Designing a nanobody against ribosomal protein bS6

The only tryptophan in small ribosomal subunit protein bS6 from Synergistota sits on a strand beside a patch of nonpolar side chains, with charged residues and a loop nearby. This is the site considered here for a 116-residue nanobody. Nothing was tested in the laboratory: all structures and effects on binding are model predictions.

Target sequence: MRPYEMLVLMSAELEDHKEEIEKIEEVLTGLEGEIVKTDAWGRKRLAYPIDKKTEGFYALFTFKLSPDQLGELNRVLGLRPNVYRQMVIRLDEK

Starting nanobody: QVQLQESGGGLVQAGGSLRLSCAASGNVSSIYEYGWYRQAPGKEREFVAGIIGYYTYYADSVKGRFTISRDNAKNTVYLQMNSLKPEDTAVYYCAALTDDGLPQYWGQGTQVTVSS

Folding the sequences together gives this model.
């Protein structure tokens, strides 16, 4: 298993961002990932509009996962209507 | 207040490369995201690339050809543009977004011209 960070951009219009964060955590654990921490960054202005929206909500997930599960992680998160973008980096690469 | 100054634009042949720089000054600790945008004559300004910390993302039209990066010691953001095409001809703008929800800050732009 390798250490990763994932920055997730989600809809700012969610009634409860904590609930969406928990669902993303369930995706990670369902892929046998180990969650190290989760940090909600909050609402921020978007660099460009997405579906005419000018704000989004960012959350940072720090976790360990097998590299062969990254494709499935990206696929499953891509099915969530409130997740606009996920950006993953591997922490053991500089 | 944040000030941005672009440099590195110019005339280049198709297939060539340029590196743009954007020097930030002022309250730079308030910046959570830098971006590059471009505007061709008669067209709307469009997003090119963004960087939040070390997380990078790109418009589909430039993926694999352009790379955004930053040097935190110099408070400078770069756009490495490779395999340039005439369609990349535009004024390129650096932008900064801050945590306080204020409007984006913009540089004055630098012209990039790609000849065939």
């Amino acid at each position: 298993m390798r250490p990763y960070e994932m920055l997730v951009l989600m809809s700012a219009e969610l009634e409860d961002h904590k609930e969406e964060i928990e669902k993303i955590e369930e995706v990670l654990t369902g892929l046998e990932g180990e969650i190290v921490k989760t940090d909600a960054w909050g609402r921020k202005r978007l660099a460009y509009p997405i579906d005419k929206k000018t704000e989004g909500f960012y959350a940072l997930f720090t976790f360990k996962l097998s590299p062969d599960q990254l494709g499935e992680l990206n696929r499953v998160l891509g099915l969530r209507p409130n997740v606009y973008r996920q950006m993953v980096i591997r922490l053991d690469e500089k | 207040q944040v000030q941005l100054q672009e440099s590195g634009g110019g005339l280049v042949q198709a297939g060539g490369s340029l590196r743009l720089s954007c020097a930030a000054s002022g309250n730079v600790s308030s910046i959570y995201e830098y971006g590059w945008y471009r505007q061709a004559p008669g067209k709307e300004r469009e997003f090119v690339a963004g960087i939040i910390g070390y997380y990078t993302y790109y418009a589909d039209s430039v993926k694999g050809r352009f790379t955004i990066s930053r040097d935190n010691a110099k408070n400078t953001v770069y756009l490495q543009m490779n395999s340039l095409k005439p369609e990349d001809t535009a004024v390129y703008y650096c932008a900064a977004l801050t945590d306080d929800g204020l409007p984006q800050y913009w540089g004055q732009g630098t012209q990039v011209t790609v000849s065939s």

Numbering is sequential along each chain, not an antibody scheme. Each variant is made from the current lead, initially the starting nanobody, and compared with it. Residues belong to the nanobody unless assigned to the target.

1. Is Y32W+Y55Q predicted to bind worse than the current lead? Tyr32 in CDR1 rests on target Lys44 and hydrogen-bonds to the target's Arg45 backbone. Tyr55 in CDR2 hydrogen-bonds to target Glu5 and covers target Leu7, Leu60, Met87 and Ile89. Result: Yes, far worse. The model finds no reliable placement, and either edit could be responsible.

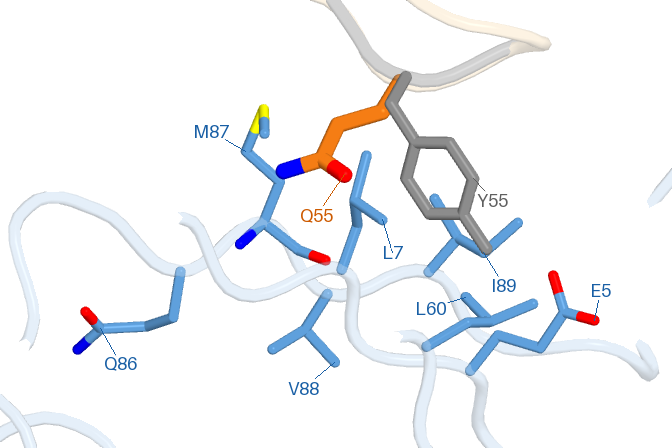
Y55Q overlaid on the earlier pose near target Glu5, Leu7 and Met87, with the old side chain gray, the new one orange and target residues blue. Here and below, any dashes link polar atoms that lie close in one sampled model; some don't hold up in repeat predictions, and the text doesn't count them.

2. Where does D99S stand in predicted binding? Asp99 in CDR3 forms a salt bridge with target Lys44. Result: Far behind the current lead. No dependable pose emerges, suggesting that the charge pair helps anchor the nanobody.

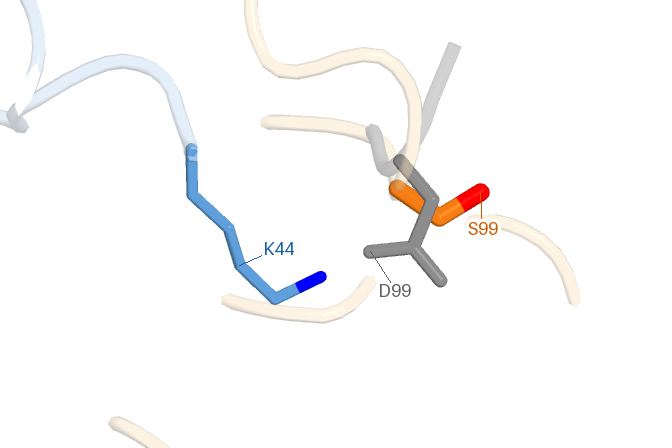
D99S overlaid on the earlier pose beside target Lys44.

3. Is Y54R+Q104R bad news for modelled binding? Tyr54 in CDR2 has no lasting target contact, while Gln104 in CDR3 hydrogen-bonds to the target's Ala47 backbone. Result: No, it improves, and this becomes the current lead. Arg54 pairs with target Glu5 and touches target Ile89. Arg104 bonds to the backbone of target Leu46 and Ala47, though Leu97 loses its contact with that leucine. Either arginine could supply the gain.

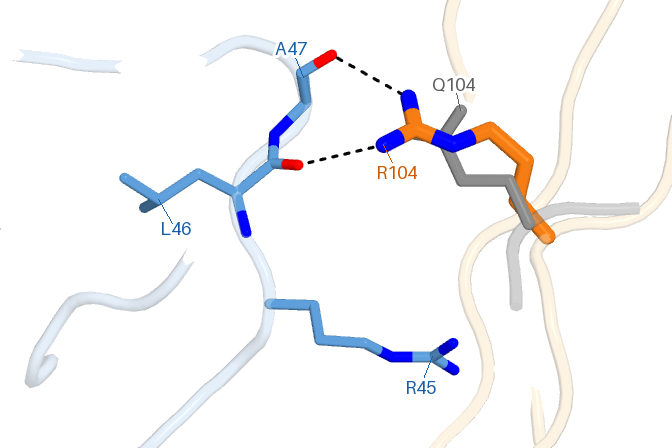
Q104R beside target Arg45, Leu46 and Ala47.

4. Is predicted binding lost with G53R+L102P? Gly53 in CDR2 makes no consistent contact, and the backbone of Leu102 in CDR3 hydrogen-bonds to target Arg45. Result: No, it rises, and both edits join the current lead. Arg53 bridges to target Glu5 and lies against target Trp41. Pro102 keeps the backbone bond and Gly101 adds another, as Leu97 eases off target Arg45. Tyr55 also reaches target Met6. The new charge pair, a stiffer CDR3 or both may help.

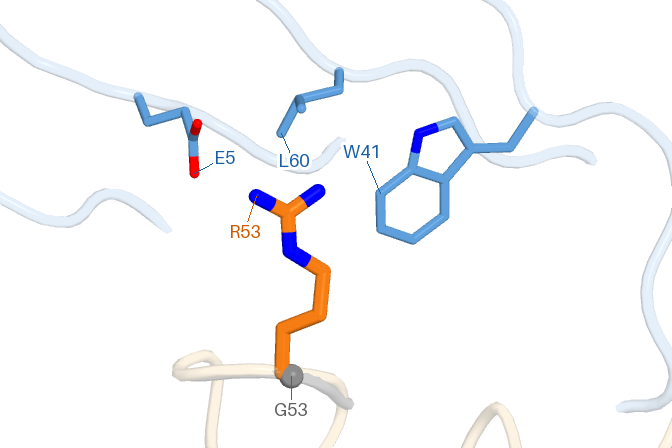
G53R among target Glu5, Trp41 and Leu60.

5. Is I52V expected to bind worse? Ile52 in CDR2 nestles against target Leu7, Trp41 and Tyr58. Result: Yes, worse. Valine, a carbon smaller, no longer reaches target Tyr58 and probably leaves this hydrophobic spot underfilled.

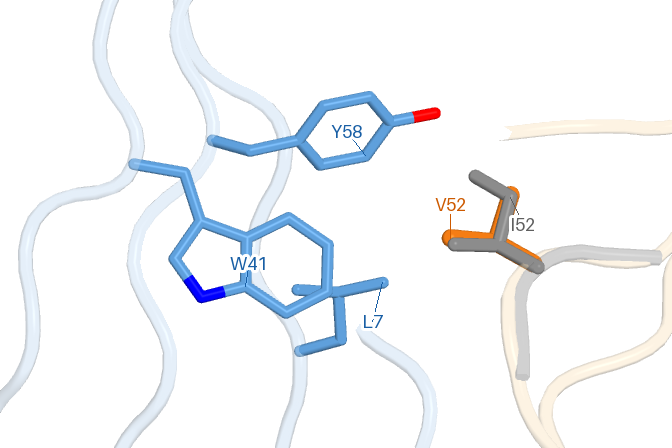
I52V with target Leu7, Trp41 and Tyr58.

6. Where does the model place Y55F? Tyr55 lies on the target's nonpolar strand patch and hydrogen-bonds to target Glu5. Result: Ahead, making it the current lead. Phe55 gives up that bond but keeps the packing and adds target Val88. The ring seems to matter more than the hydroxyl, perhaps because target Glu5 already has a partner in Arg53.

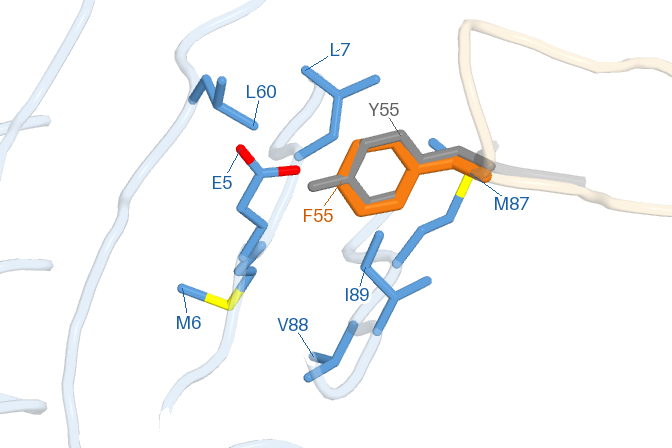
Y55F against target Glu5, Leu7, Met87, Val88 and Ile89.

7. Does Y32E spell trouble for predicted binding? Tyr32 leans on target Lys44 and bonds to the target's Arg45 backbone. Result: Yes, binding suffers. Glu32 forms a salt bridge with target Lys44, but Asp99 loses its own, and Phe55 slips off target Val88. Despite a new bond from the Thr98 backbone to target Arg45, the edit appears to sacrifice the tyrosine's contacts merely to swap one charge pair for another.

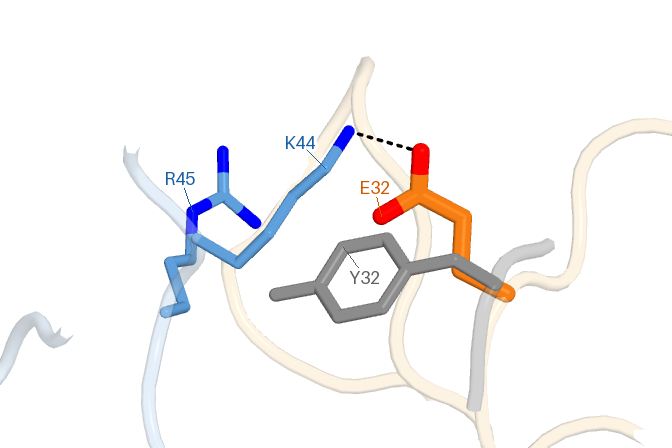
Y32E near target Lys44 and Arg45.

8. Is modelled binding lost with F55V+D100Y? Phe55 spans the nonpolar patch, while Asp100 in CDR3 only grazes target Arg45. Result: Yes, it falls sharply. Val55 retains just target Met87 and Ile89, and Tyr100 stays peripheral. Lost packing is the likelier cause, although the edits are not separated.

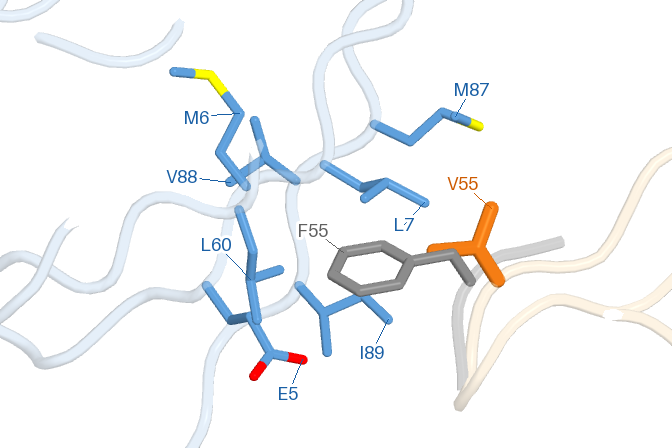
F55V facing target Leu7, Leu60, Met87 and Ile89.

9. Is I31V a worse binder in the model? Ile31 in CDR1 has no regular contact with the target. Result: No, the two are comparable, and the current lead stays. Val31 also makes no lasting contact, which probably explains the indifference.

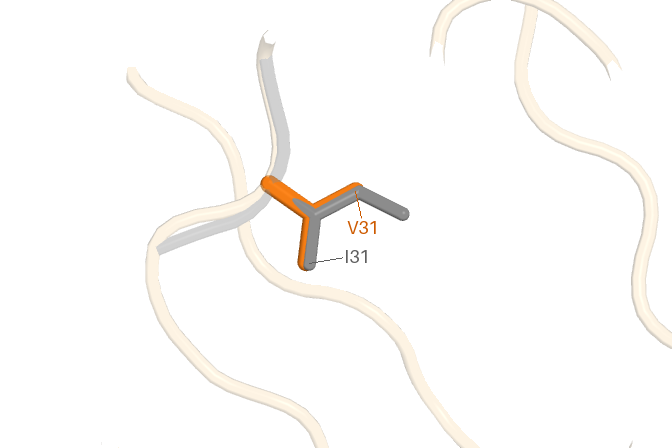
I31V, with no target residue close enough to draw.

10. How does E33R+F55Q compare in predicted binding? Glu33 in CDR1 brushes target Ala47 and Tyr58, and Phe55 covers the nonpolar patch. Result: Far behind the current lead, with no trustworthy pose. Polar glutamine plausibly suits that patch poorly, but here, as in variant 1, it comes with a second edit.

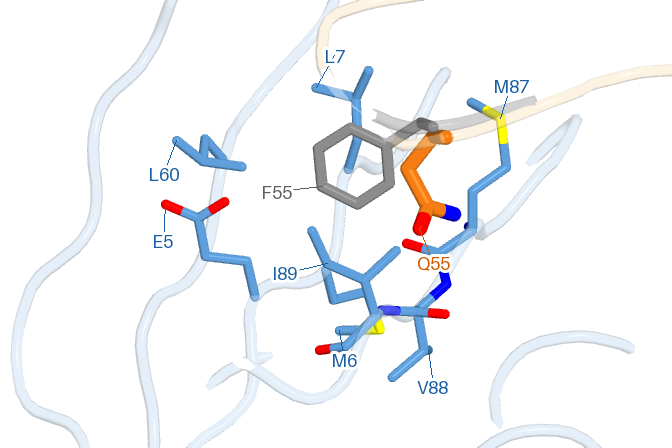
F55Q overlaid on the earlier pose near target Leu7, Met87 and Ile89.

11. Is R53L+Y57R bad news for computed binding? Arg53 engages target Glu5 and Trp41, while Tyr57 in CDR2 rests against target Tyr48, Arg85 and Met87. Result: Yes, binding weakens. Leu53 touches target Trp41 and Leu60 but cannot form the salt bridge. Arg57 keeps only the Met87 packing and brings its positive charge close to target Arg85. Either change could hurt.

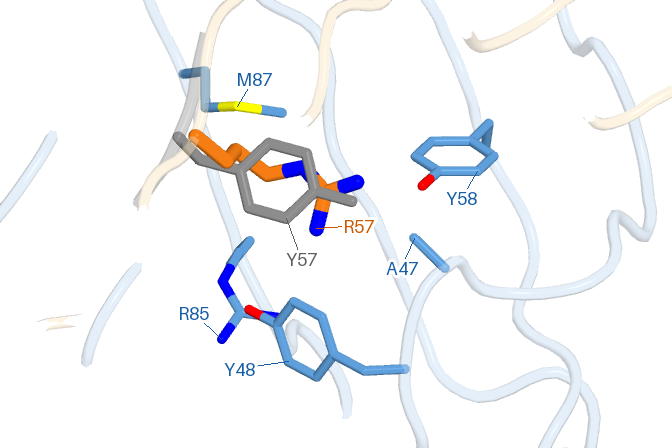
Y57R near target Tyr48, Arg85 and Met87.

12. Is predicted binding lost with Y57W? Tyr57 sits among target Tyr48, Arg85 and Met87. Result: Yes, it drops steeply. Trp57 loses target Tyr48, and Phe55 loses target Val88. The larger ring may fit badly enough to disturb neighbouring packing.

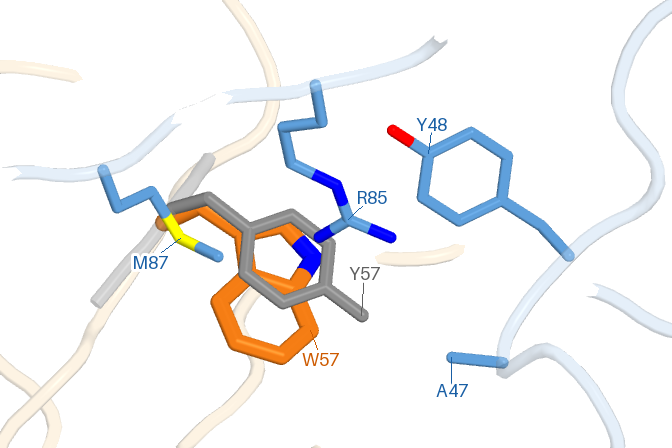
Y57W alongside target Tyr48, Arg85 and Met87.

13. Is Y32H+R104W predicted to bind worse? Tyr32 contacts target Lys44 and the target's Arg45 backbone, while Arg104 bonds to the backbone of target Leu46 and Ala47. Result: Yes, much worse. His32 touches target Trp41 and Lys44, and Trp104 rests on target Ala47, but neither keeps its predecessor's hydrogen bonding. Gly101 loses its bond too, so a loosened grip on the target backbone is a plausible cause.

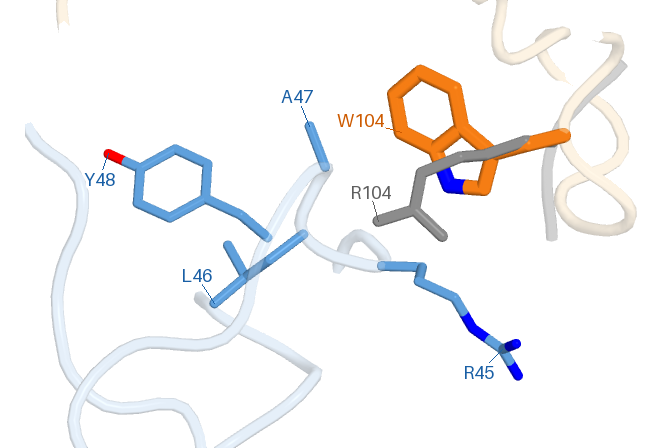
R104W beside target Leu46, Ala47 and Tyr48.

14. Where does L97E+R104E stand in modelled binding? Leu97 in CDR3 skims target Arg45, Leu46 and Ala47, and Arg104 bonds to the backbone there. Result: Far behind the current lead. Both glutamates hardly reach target Arg45, and the bonds from positions 101 and 104 disappear. A carboxylate cannot donate hydrogen bonds as arginine does, which may explain part of the loss.

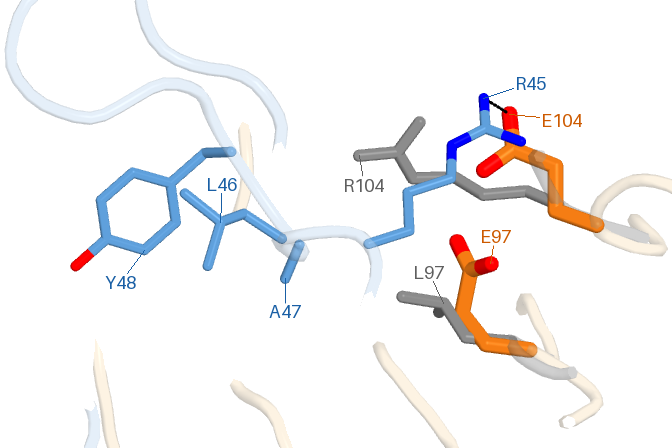
L97E+R104E near target Arg45, Leu46 and Ala47.

15. Does Y57R on its own harm predicted binding? Tyr57 touches target Tyr48, Arg85 and Met87. Result: Yes, binding suffers. Arg57 holds only target Met87, so lost ring packing is a likely cause. This edit could account for the decline in variant 11, leaving the effect of R53L unsettled.

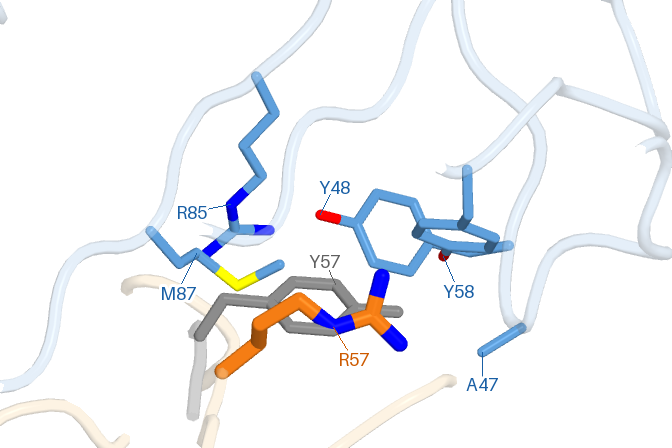
Y57R with target Tyr48, Arg85 and Met87.

16. Is computed binding lost with Y32I+Y57H? Tyr32 meets target Lys44 and Arg45, while Tyr57 meets target Tyr48, Arg85 and Met87. Result: Yes, by a wide margin. Ile32 scarcely touches target Lys44 and lacks the hydrogen bond, while His57 misses target Tyr48. Both losses may contribute.

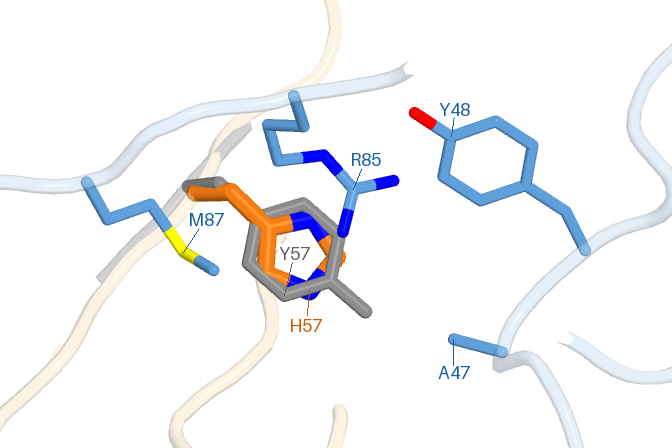
Y57H near target Tyr48, Arg85 and Met87.

17. Is D99Y+P103D expected to bind worse? Asp99 lies against target Lys44 in a salt bridge, and Pro103 in CDR3 just brushes target Arg45. Result: Yes, far worse. Tyr99 makes only glancing contact with the lysine. The Asp103 backbone bonds to target Arg45 as Gly101 lets go, and Arg54 pairs with target Glu5. These gains apparently cannot offset the missing Asp99 bridge, echoing D99S, though P103D may also contribute.

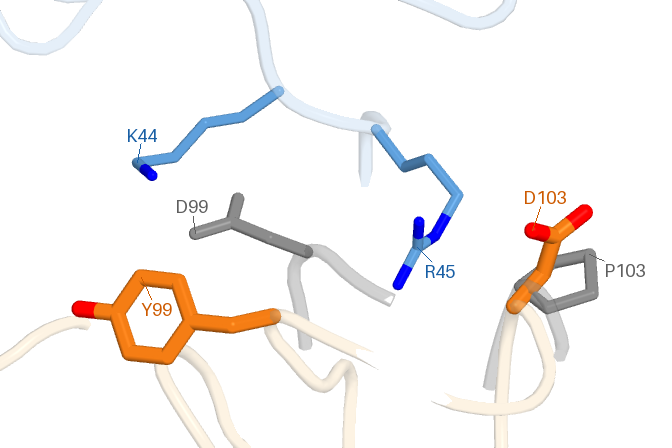
D99Y+P103D beside target Lys44 and Arg45.

The best design overall is variant 6, carrying G53R+Y54R+Y55F+L102P+Q104R. It has a confidently modelled interface and is predicted to bind far better than the starting nanobody.

Final nanobody: QVQLQESGGGLVQAGGSLRLSCAASGNVSSIYEYGWYRQAPGKEREFVAGIIRRFTYYADSVKGRFTISRDNAKNTVYLQMNSLKPEDTAVYYCAALTDDGPPRYWGQGTQVTVSS

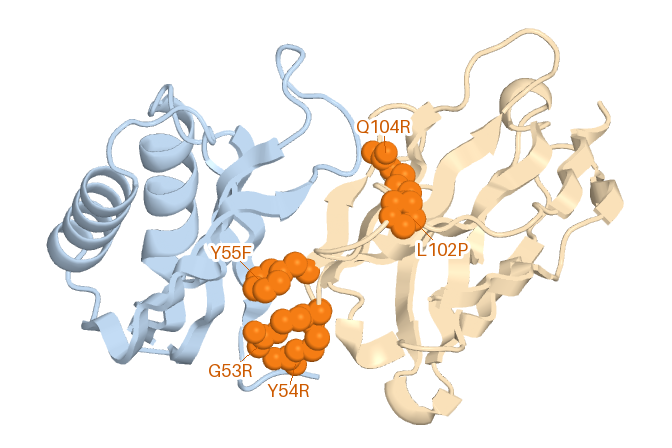
The final complex, with the target pale blue, the nanobody pale orange and side chains that differ from the start as orange spheres.

What does this target want from a binder? On its strands, the predictions favor close nonpolar packing: phenylalanine at nanobody position 55, isoleucine at 52 beside target Trp41, and tyrosine at 57 reaching target Tyr48. Around that core they favor Asp99 paired with target Lys44, and Tyr32 bonded to the target's Arg45 backbone.

The target's loop offers further backbone hydrogen bonds, taken up by Arg104 and framework Tyr37, with framework Phe47 packed alongside. Arg53 pairs with target Glu5, Arg54 rests on target Ile89, and Pro102 bonds through its backbone to target Arg45. These three and Arg104 arrived in paired edits, so their individual worth is uncertain.

The predictions argue against shrinking position 52, replacing Tyr57 even with a larger ring, removing the charge at 99, or adding a rival acid at 32. Less directly, since other edits came with them, they disfavor small or polar side chains at 55 and the loss of hydrogen bonding at 104.